User: The target is dinitrogenase iron-molybdenum cofactor biosynthesis domain-containing protein, from Aquaspirillaceae. The structures and the binding outcomes we discuss come from a structure prediction model; no assay has measured any of them.
Target sequence: MHIALTCQNRRTLSAHAGRCRHFLLTDGERFRSVELDISQTLRESMQGGDWSSHPLAGIEVLITAGVGAGLVQGLARHGIRTVISAQSLPASALAEWLADPQGRAAGHPESIGGGGSHCHF
Starting minibinder, the first parent sequence: SEEEEGEEVLGFTLKELRRRMKKGLKDGESAEKLIKKLARHFKNKESKKKIKLVLRLIFAQAMEFEDDKEQDSFIKQAMKILKKMKKEAQ

Computed backbone of the complex, before any changes:
Amino acid sequence: MHIALTCQNRRTLSAHAGRCRHFLLTDGERFRSVELDISQTLRESMQGGDWSSHPLAGIEVLITAGVGAGLVQGLARHGIRTVISAQSLPASALAEWLADPQGRAAGHPESIGGGGSHCHF
Amino acid sequence: SEEEEGEEVLGFTLKELRRRMKKGLKDGESAEKLIKKLARHFKNKESKKKIKLVLRLIFAQAMEFEDDKEQDSFIKQAMKILKKMKKEAQ
Repeated sequence: MHIALTCQNRRTLSAHAGRCRHFLLTDGERFRSVELDISQTLRESMQGGDWSSHPLAGIEVLITAGVGAGLVQGLARHGIRTVISAQSLPASALAEWLADPQGRAAGHPESIGGGGSHCHF
Repeated sequence: SEEEEGEEVLGFTLKELRRRMKKGLKDGESAEKLIKKLARHFKNKESKKKIKLVLRLIFAQAMEFEDDKEQDSFIKQAMKILKKMKKEAQ
């Protein structure tokens, strides 16, 4: 499974995934740190350009503390599920998501436009 | 050094686990050896896979810290995450 987590200032999940430049990225076996050029932020990349050449192309899940609704739609068009976590640390958010990735938590009507949603625990 | 408050995480005292994690930051073989040892405390294949993935994230992030104090602080937080994962895997 290919997962990216926002990692602002190399420390915590970002509340602003669209402007975030630093990510922790895995293919399910190894993690690597990825720093996007300012022209390749998710917000910039969803407004145009060739997604298939993007450093994050191929991810299936993005874990972040926050994200705008337009970006959620853009990522979904590329088959990317966005998970919002209240955890500050990427490792805490990953552990939380792995415990229930398919989600049996009661409704998620707030899949867009927000924070505070409990995604799949 | 004075972490004899009795807390163990996955078979190590906090002091011992911190020492082994810092060694793993300098030597990838030591990191993988530690990850395998910690994963033994998880019962099934799925749980072992999950803890290994989280541990690899912890190492990848910890390697980004150039300041020893920040790195040590991060490692302490990481040990709390591991303890929580063990409790939830039961």
The first candidate carries K50R, I58V and A60P. Do these swaps leave binding intact?

Reply: All three sit on the binder's helix 3. K50 hydrogen-bonds to the backbone of the target's L98 and packs against it, I58 packs on A91, and A60 on F31. No, the model predicts badly impaired binding, so the parent sequence stays. R50 keeps both L98 contacts, while V58 and P60 hardly reach the target and binder E64 loses its salt bridge with R10. Proline inside a helix is a plausible culprit, though the three swaps aren't separated.

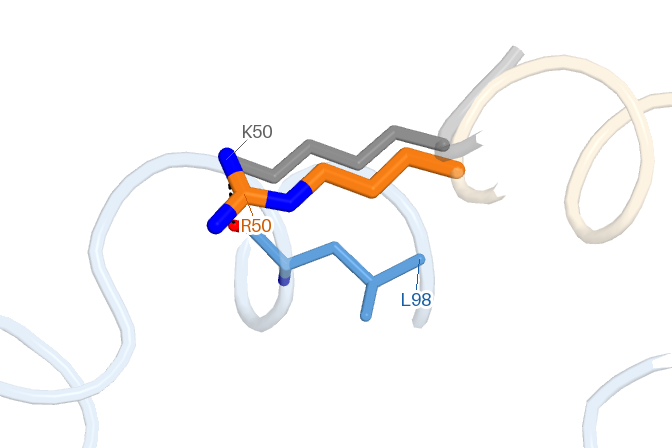
K50R beside target residue L98, with the old side chain in gray, the new one in orange and the target in blue. Here and below, any dashes link polar atoms that lie close in one sampled model; a bond that most other predictions lack is treated as absent in the text.

User: I'm working through a panel of designs and would appreciate your view: do L53I, E70D and I81G make the binder stick better?

Reply: In the parent sequence, L53 on helix 3 packs on the target's T26, G28, F31 and L94. On helix 4, E70 forms a salt bridge with R11, and I81 packs on A91 and S92. No, predicted binding is far worse, and the parent is unchanged. The model can't settle where this binder sits, so there are no new contacts to trust. I81G may contribute, since glycine has no side chain to pack and loosens helices.

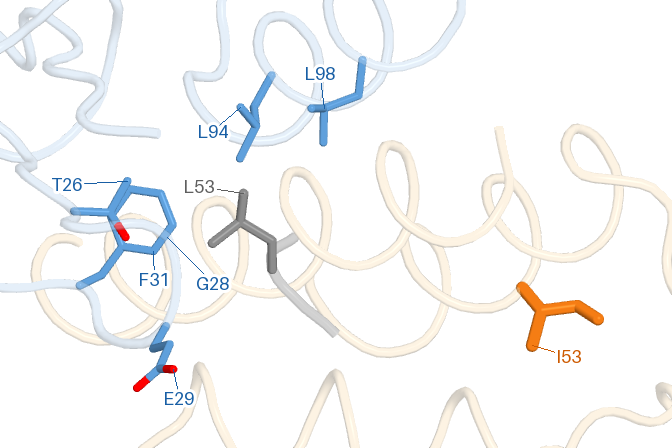
L53I laid onto the earlier design's pose, near target residues T26, G28, E29, F31, L94 and L98.

User: Would R56A, L57A and F65Y likely compromise the hold on the target?

Reply: R56 hydrogen-bonds to the backbone of the target's E29. Its neighbor L57 packs on L5, L24, F31, P90, A91 and L94, and F65, in the loop after helix 3, packs on R11. Unlikely; the predicted hold stays about the same, and the parent sequence is kept. A56 only grazes E29 and F31, A57 retains just F31 and A91, and Y65 still packs on R11. The backbone of binder E64 gains a hydrogen bond to R11, and binder F74 now packs on L89, which may offset what the smaller side chains give up.

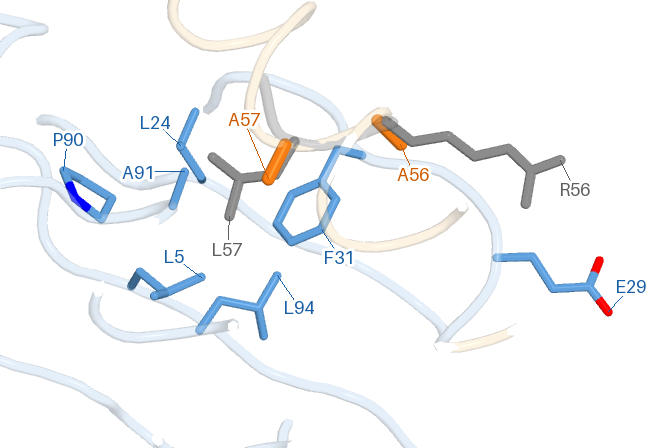
L57A and R56A, with target residues L5, L24, E29, F31, P90, A91 and L94.

User: Is binding impaired by E64L with M85F?

Reply: E64, near the end of helix 3, has a salt bridge with the target's R10; M85, on helix 4, packs on A95. No, binding is predicted to be preserved, without a gain, so neither swap is carried forward. L64 packs on R10 and S33 instead, and F85 still packs on A95. The new packing probably makes up for the lost charge pairing.

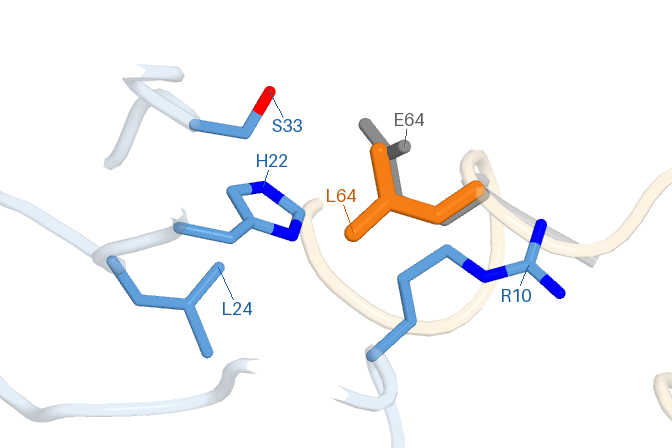
E64L, with target residues R10, H22, L24 and S33.

User: If R56E and I81K were made, would binding suffer?

Reply: R56 holds the backbone of the target's E29, and I81 packs on A91 and S92. Yes, predicted binding would suffer, and the parent sequence remains. E56 does find a salt bridge with R30, but K81 merely brushes Q87, L89 and S92. A likely reason is that a charged lysine is a poor substitute for a greasy side chain against A91.

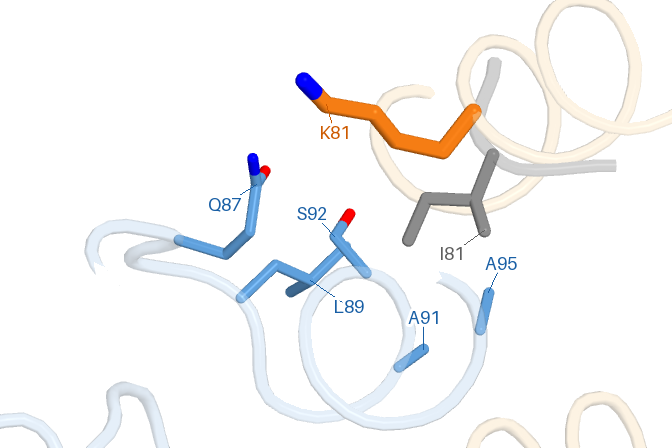
I81K, with target residues Q87, L89, A91, S92 and A95.

User: Briefly: K50M plus L57F, and binding?

Reply: K50 bonds to the backbone of L98 on the target, and L57 packs into the group from L5 to L94. Impairs it, severely, by the model's estimate; the parent stands. F57 touches all the residues L57 did, and M50 packs on L98 and A99 but has lost the hydrogen bond, as has binder R56 to E29. Methionine can't replace lysine's polar contact, which may be part of the trouble.

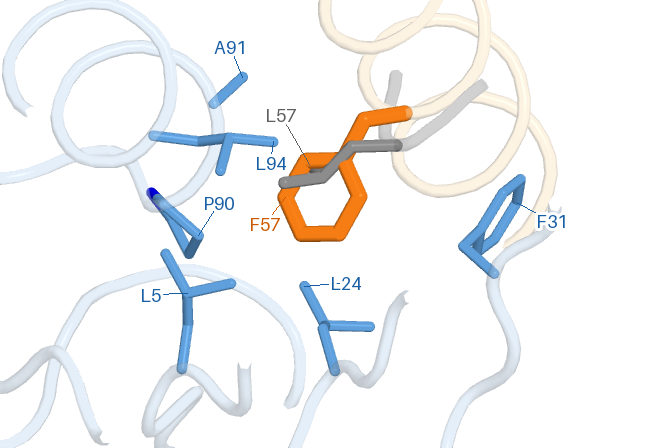
L57F, with target residues L5, L24, F31, P90, A91 and L94.

User: Do R56N and A60H leave binding intact?

Reply: R56 hydrogen-bonds to the backbone of the target's E29, and A60, one turn along helix 3, packs on F31. Yes, and the model expects an improvement, so both swaps enter the parent sequence. N56 keeps the E29 bond. H60 packs on F31 and R32 and hydrogen-bonds to S33, and binder E32 picks up a salt bridge with R30. Histidine's larger, polar ring probably offers more to this edge than alanine, but the pair was only tried together.

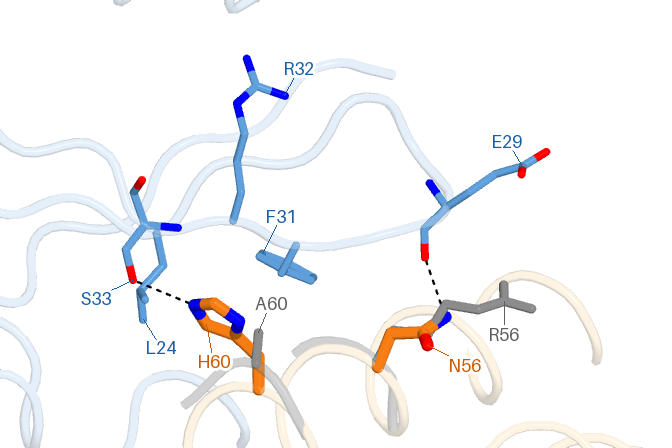
A60H and R56N, with target residues L24, E29, F31, R32 and S33.

User: With that new parent, do K23P and M79L make the binder stick better?

Reply: K23, on helix 1, and M79, on helix 4, have no steady contact with the target. No, predicted binding gets worse, and the parent is retained. P23 and L79 don't touch the target either, so the contacts don't explain the drop. Proline may disturb helix 1 and, through it, the binder's fold.

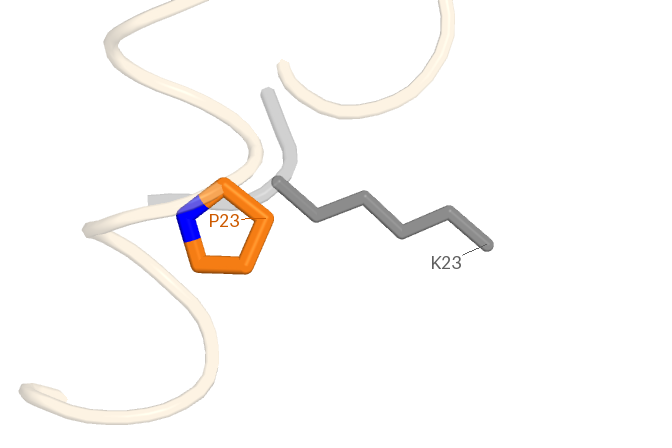
K23P, with no target residue close enough to be drawn.

User: Would L53Y, L57I and E70A likely compromise the hold?

Reply: In this parent, L53 packs on the target's T26, G28, E29, F31 and L94; L57 on L24, F31, P90, A91 and L94; and E70 barely meets R11. Yes, the predicted hold is greatly weakened, and the parent stays put. The binder shifts: Y53 packs only on G28, I57 keeps L24, P90 and A91, and A70 touches nothing steadily. Tyrosine's bulk may not suit leucine's place, though three swaps share the blame.

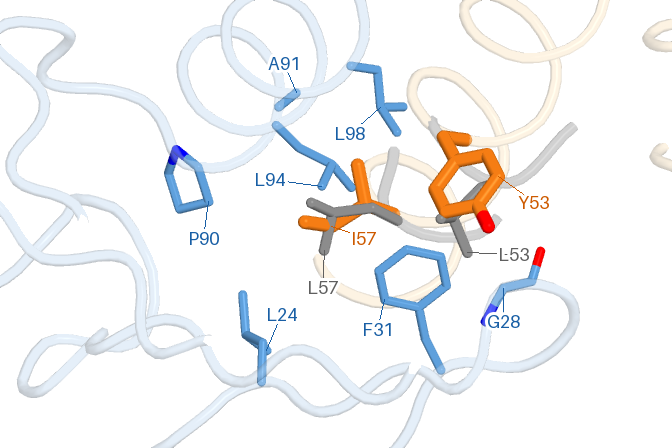
L53Y and L57I, with target residues L24, G28, F31, P90, A91, L94 and L98.

User: Is binding impaired by E32N and L53R?

Reply: E32, on helix 2, makes a salt bridge with the target's R30, while L53 has its packing from T26 to L94. Yes, impaired, according to the prediction, so the parent is unchanged. N32 loses the target. R53 hydrogen-bonds to the backbones of M1 and G28 and packs on I3 and F31, but those contacts don't seem to repay the greasy packing lost on L94.

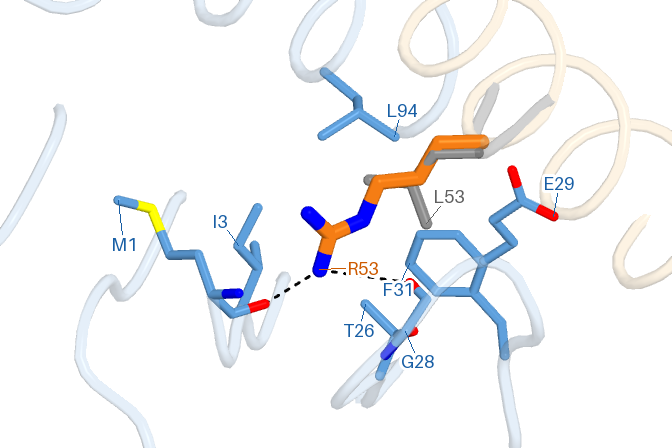
L53R, with target residues M1, I3, T26, G28, E29, F31 and L94.

User: If E32V and E88V were made, would binding suffer?

Reply: E32 pairs with the target's R30, and E88, near the binder's end, only grazes A99. No, predicted binding would hold steady, and the parent is kept. V32 has no steady contact, and V88 grazes A99 just as before. The E32 salt bridge therefore seems to add little.

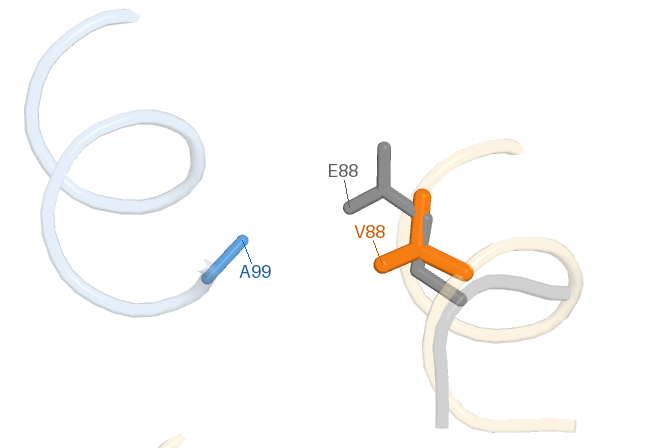
E88V, with target residue A99.

User: Briefly: K50W with I81Y, and binding?

Reply: K50 bonds to the backbone of the target's L98 and packs there; I81 packs on A91 and S92. Impairs it, and by a wide margin in the model; the parent sequence continues. No dependable placement emerges, so new contacts can't be read. Both replacements are large aromatics, which may be too bulky for these spots.

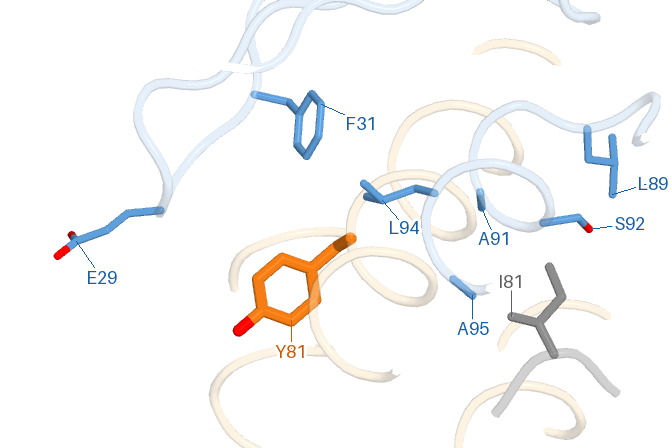
I81Y laid onto the earlier design's pose, near target residues E29, F31, L89, A91, S92, L94 and A95.

User: Do L57I and E88D leave binding intact?

Reply: L57 packs on the target's L24, F31, P90, A91 and L94, and E88 barely meets A99. No, the prediction is of severely impaired binding, and the parent holds its place. Again the model finds no reliable position for the binder. Isoleucine is as greasy as leucine but branches differently, so shape may matter; the contacts can't confirm it.

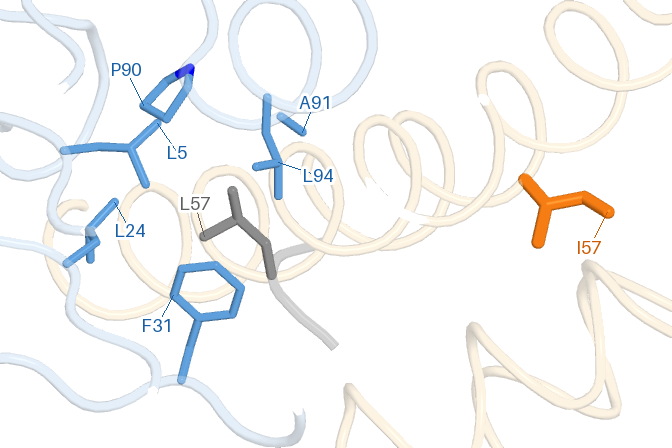
L57I laid onto the earlier design's pose, near target residues L5, L24, F31, P90, A91 and L94.

User: Do K50T, Q61Y and E64Q make the binder stick better?

Reply: K50 has its bond and packing at the target's L98. Q61 bonds to the backbone of R11 and packs on L24 and P90, and E64 lightly touches R10 and R11. No, predicted binding is much worse, and the parent survives. Y61 keeps its earlier contacts and adds C7, R10 and R11, and Q64 lightly touches R10 and S33. T50 still packs on L98 but is too short to keep lysine's hydrogen bond, one possible reason among three swaps.

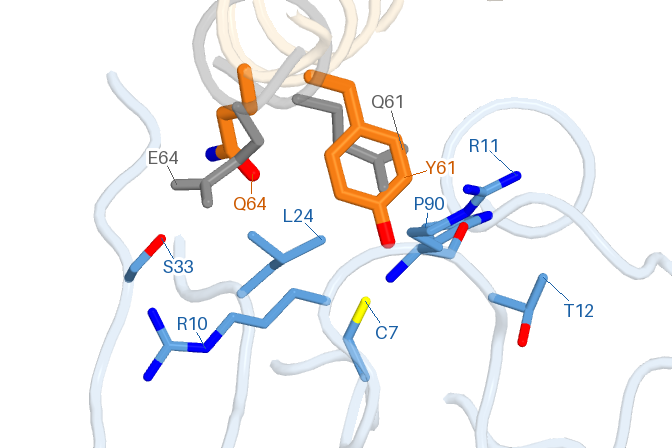
Q61Y and E64Q, with target residues C7, R10, R11, T12, L24, S33 and P90.

User: Would V54Y and L57V likely compromise the hold?

Reply: V54 packs on the target's L94 and A95, beside L57's broader packing. Yes, the hold is predicted to be heavily compromised; the parent remains. The binder lands in a different pose, where neither Y54 nor V57 has a steady contact. Tyrosine may simply be too big for valine's place, but the pair isn't separated.

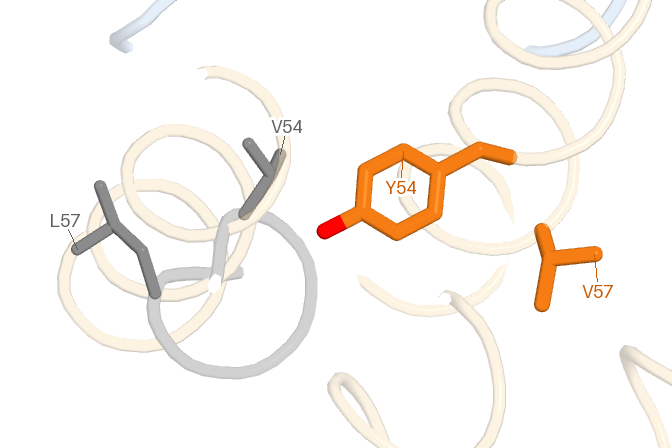
L57V and V54Y, with the old binder laid onto the new pose and no target residue close enough to be drawn.

User: Is binding impaired by F65Y, E66T and S73A?

Reply: F65 packs on the target's R11; E66, next to it in the loop, and S73, on helix 4, have no steady contact. Not at all; the model has it enhanced, and all three swaps join the parent sequence. Y65 still packs on R11, and T66 and A73 remain clear of the target. Binder E64 now packs on R10, and its backbone hydrogen-bonds to R11. That may help, but the contacts don't show which swap matters.

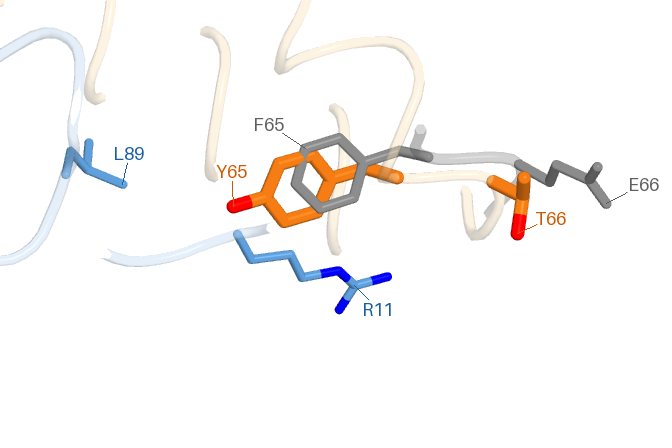
F65Y and E66T, with target residues R11 and L89.

User: From this newer parent, if G6N and R19K were made, would binding suffer?

Reply: G6, in a loop, and R19, on helix 1, are both away from the target. No, predicted binding would hold steady, and the parent is unaltered. N6 and K19 also make no steady contact, which fits the lack of effect.

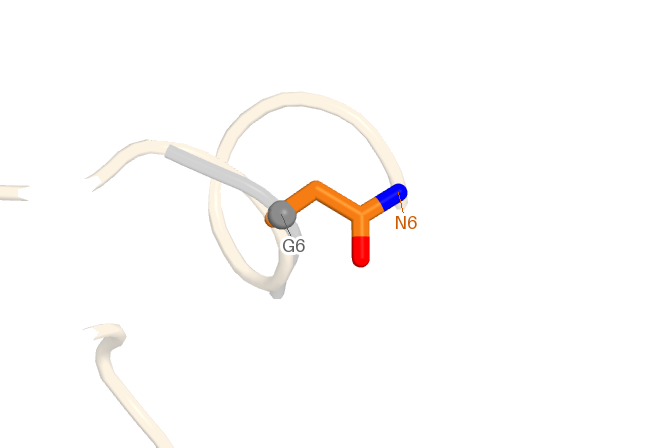
G6N, with no target residue close enough to be drawn.

User: Briefly: L53M, Q61N and Y65R, and binding?

Reply: L53 packs from T26 to L94 on the target, Q61 bonds to the backbone of R10 and packs on L24 and P90, and Y65 packs on R11. Impairs it, the model predicts, so the parent stays. M53 packs on G28, F31, L94 and L98, while N61 keeps only P90. R65 still packs on R11, but two positive charges now sit close together, a likely penalty.

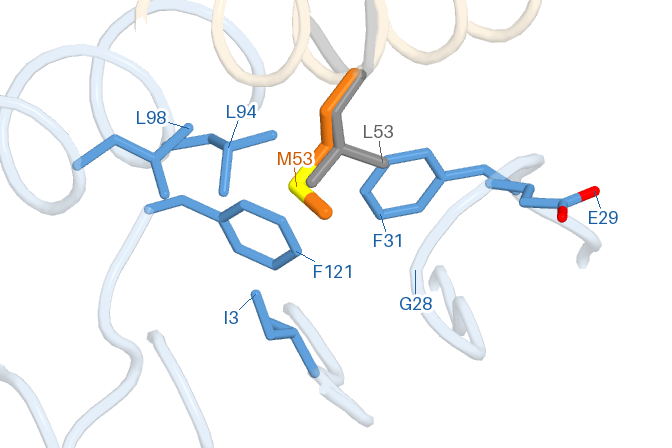
L53M, with target residues I3, G28, E29, F31, L94, L98 and F121.

User: Do L57I and E64W leave binding intact?

Reply: L57 packs on the target's L24, F31, P90, A91 and L94; E64 packs on R10 and bonds to R11 through its backbone. No, binding is predicted to be drastically impaired, and the parent sequence is retained. The model gives no trustworthy placement, so the contacts can't say which swap does the harm.

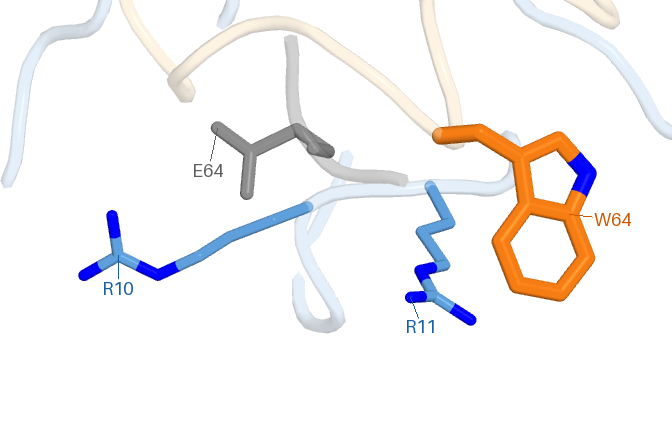
E64W laid onto the earlier design's pose, near target residues R10 and R11.

User: So which design is best overall, by prediction?

Reply: The parent sequence as it now stands, carrying R56N, A60H, F65Y, E66T and S73A. It is predicted to bind better than the starting design.
Best design: SEEEEGEEVLGFTLKELRRRMKKGLKDGESAEKLIKKLARHFKNKESKKKIKLVLNLIFHQAMEYTDDKEQDAFIKQAMKILKKMKKEAQ

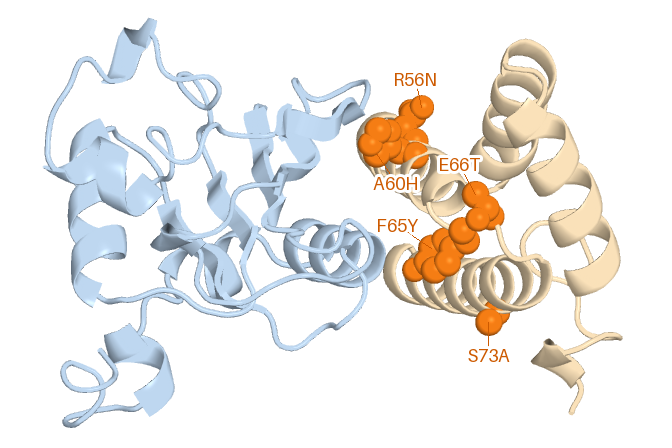
The whole final complex, with the target in pale blue, the binder in pale orange and the side chains that differ from the start as orange spheres.

User: What does this target want from a binder?

Reply: The predictions favor a greasy stripe on helix 3. Leucine is the best choice seen at 53, where I, Y, R and M all came in losing candidates, and at 57, where F, I and V did too. L57A held steady in its one trial, so lost packing alone can't explain position 57. V54 suits L94 and A95, and on helix 4 an aliphatic I81 suits A91 and S92; G, K and Y there all accompanied losses.

Around that stripe, polar side chains meet the target's backbone: K50 at L98, N56 at E29 and Q61 at R10. Every K50 swap came in a much weaker candidate, always with company. Position 56 tolerates more, and H60 adds contacts with R32 and S33. Near R10 and R11, an aromatic at 65 is favored and a positive charge is best avoided. E64 can become leucine without predicted loss, and the E32 salt bridge looks dispensable.

Also best avoided are proline within helices and large aromatics at 50, 53, 54 or 81. Most of these swaps were tried in groups, so these are leanings, not proven rules.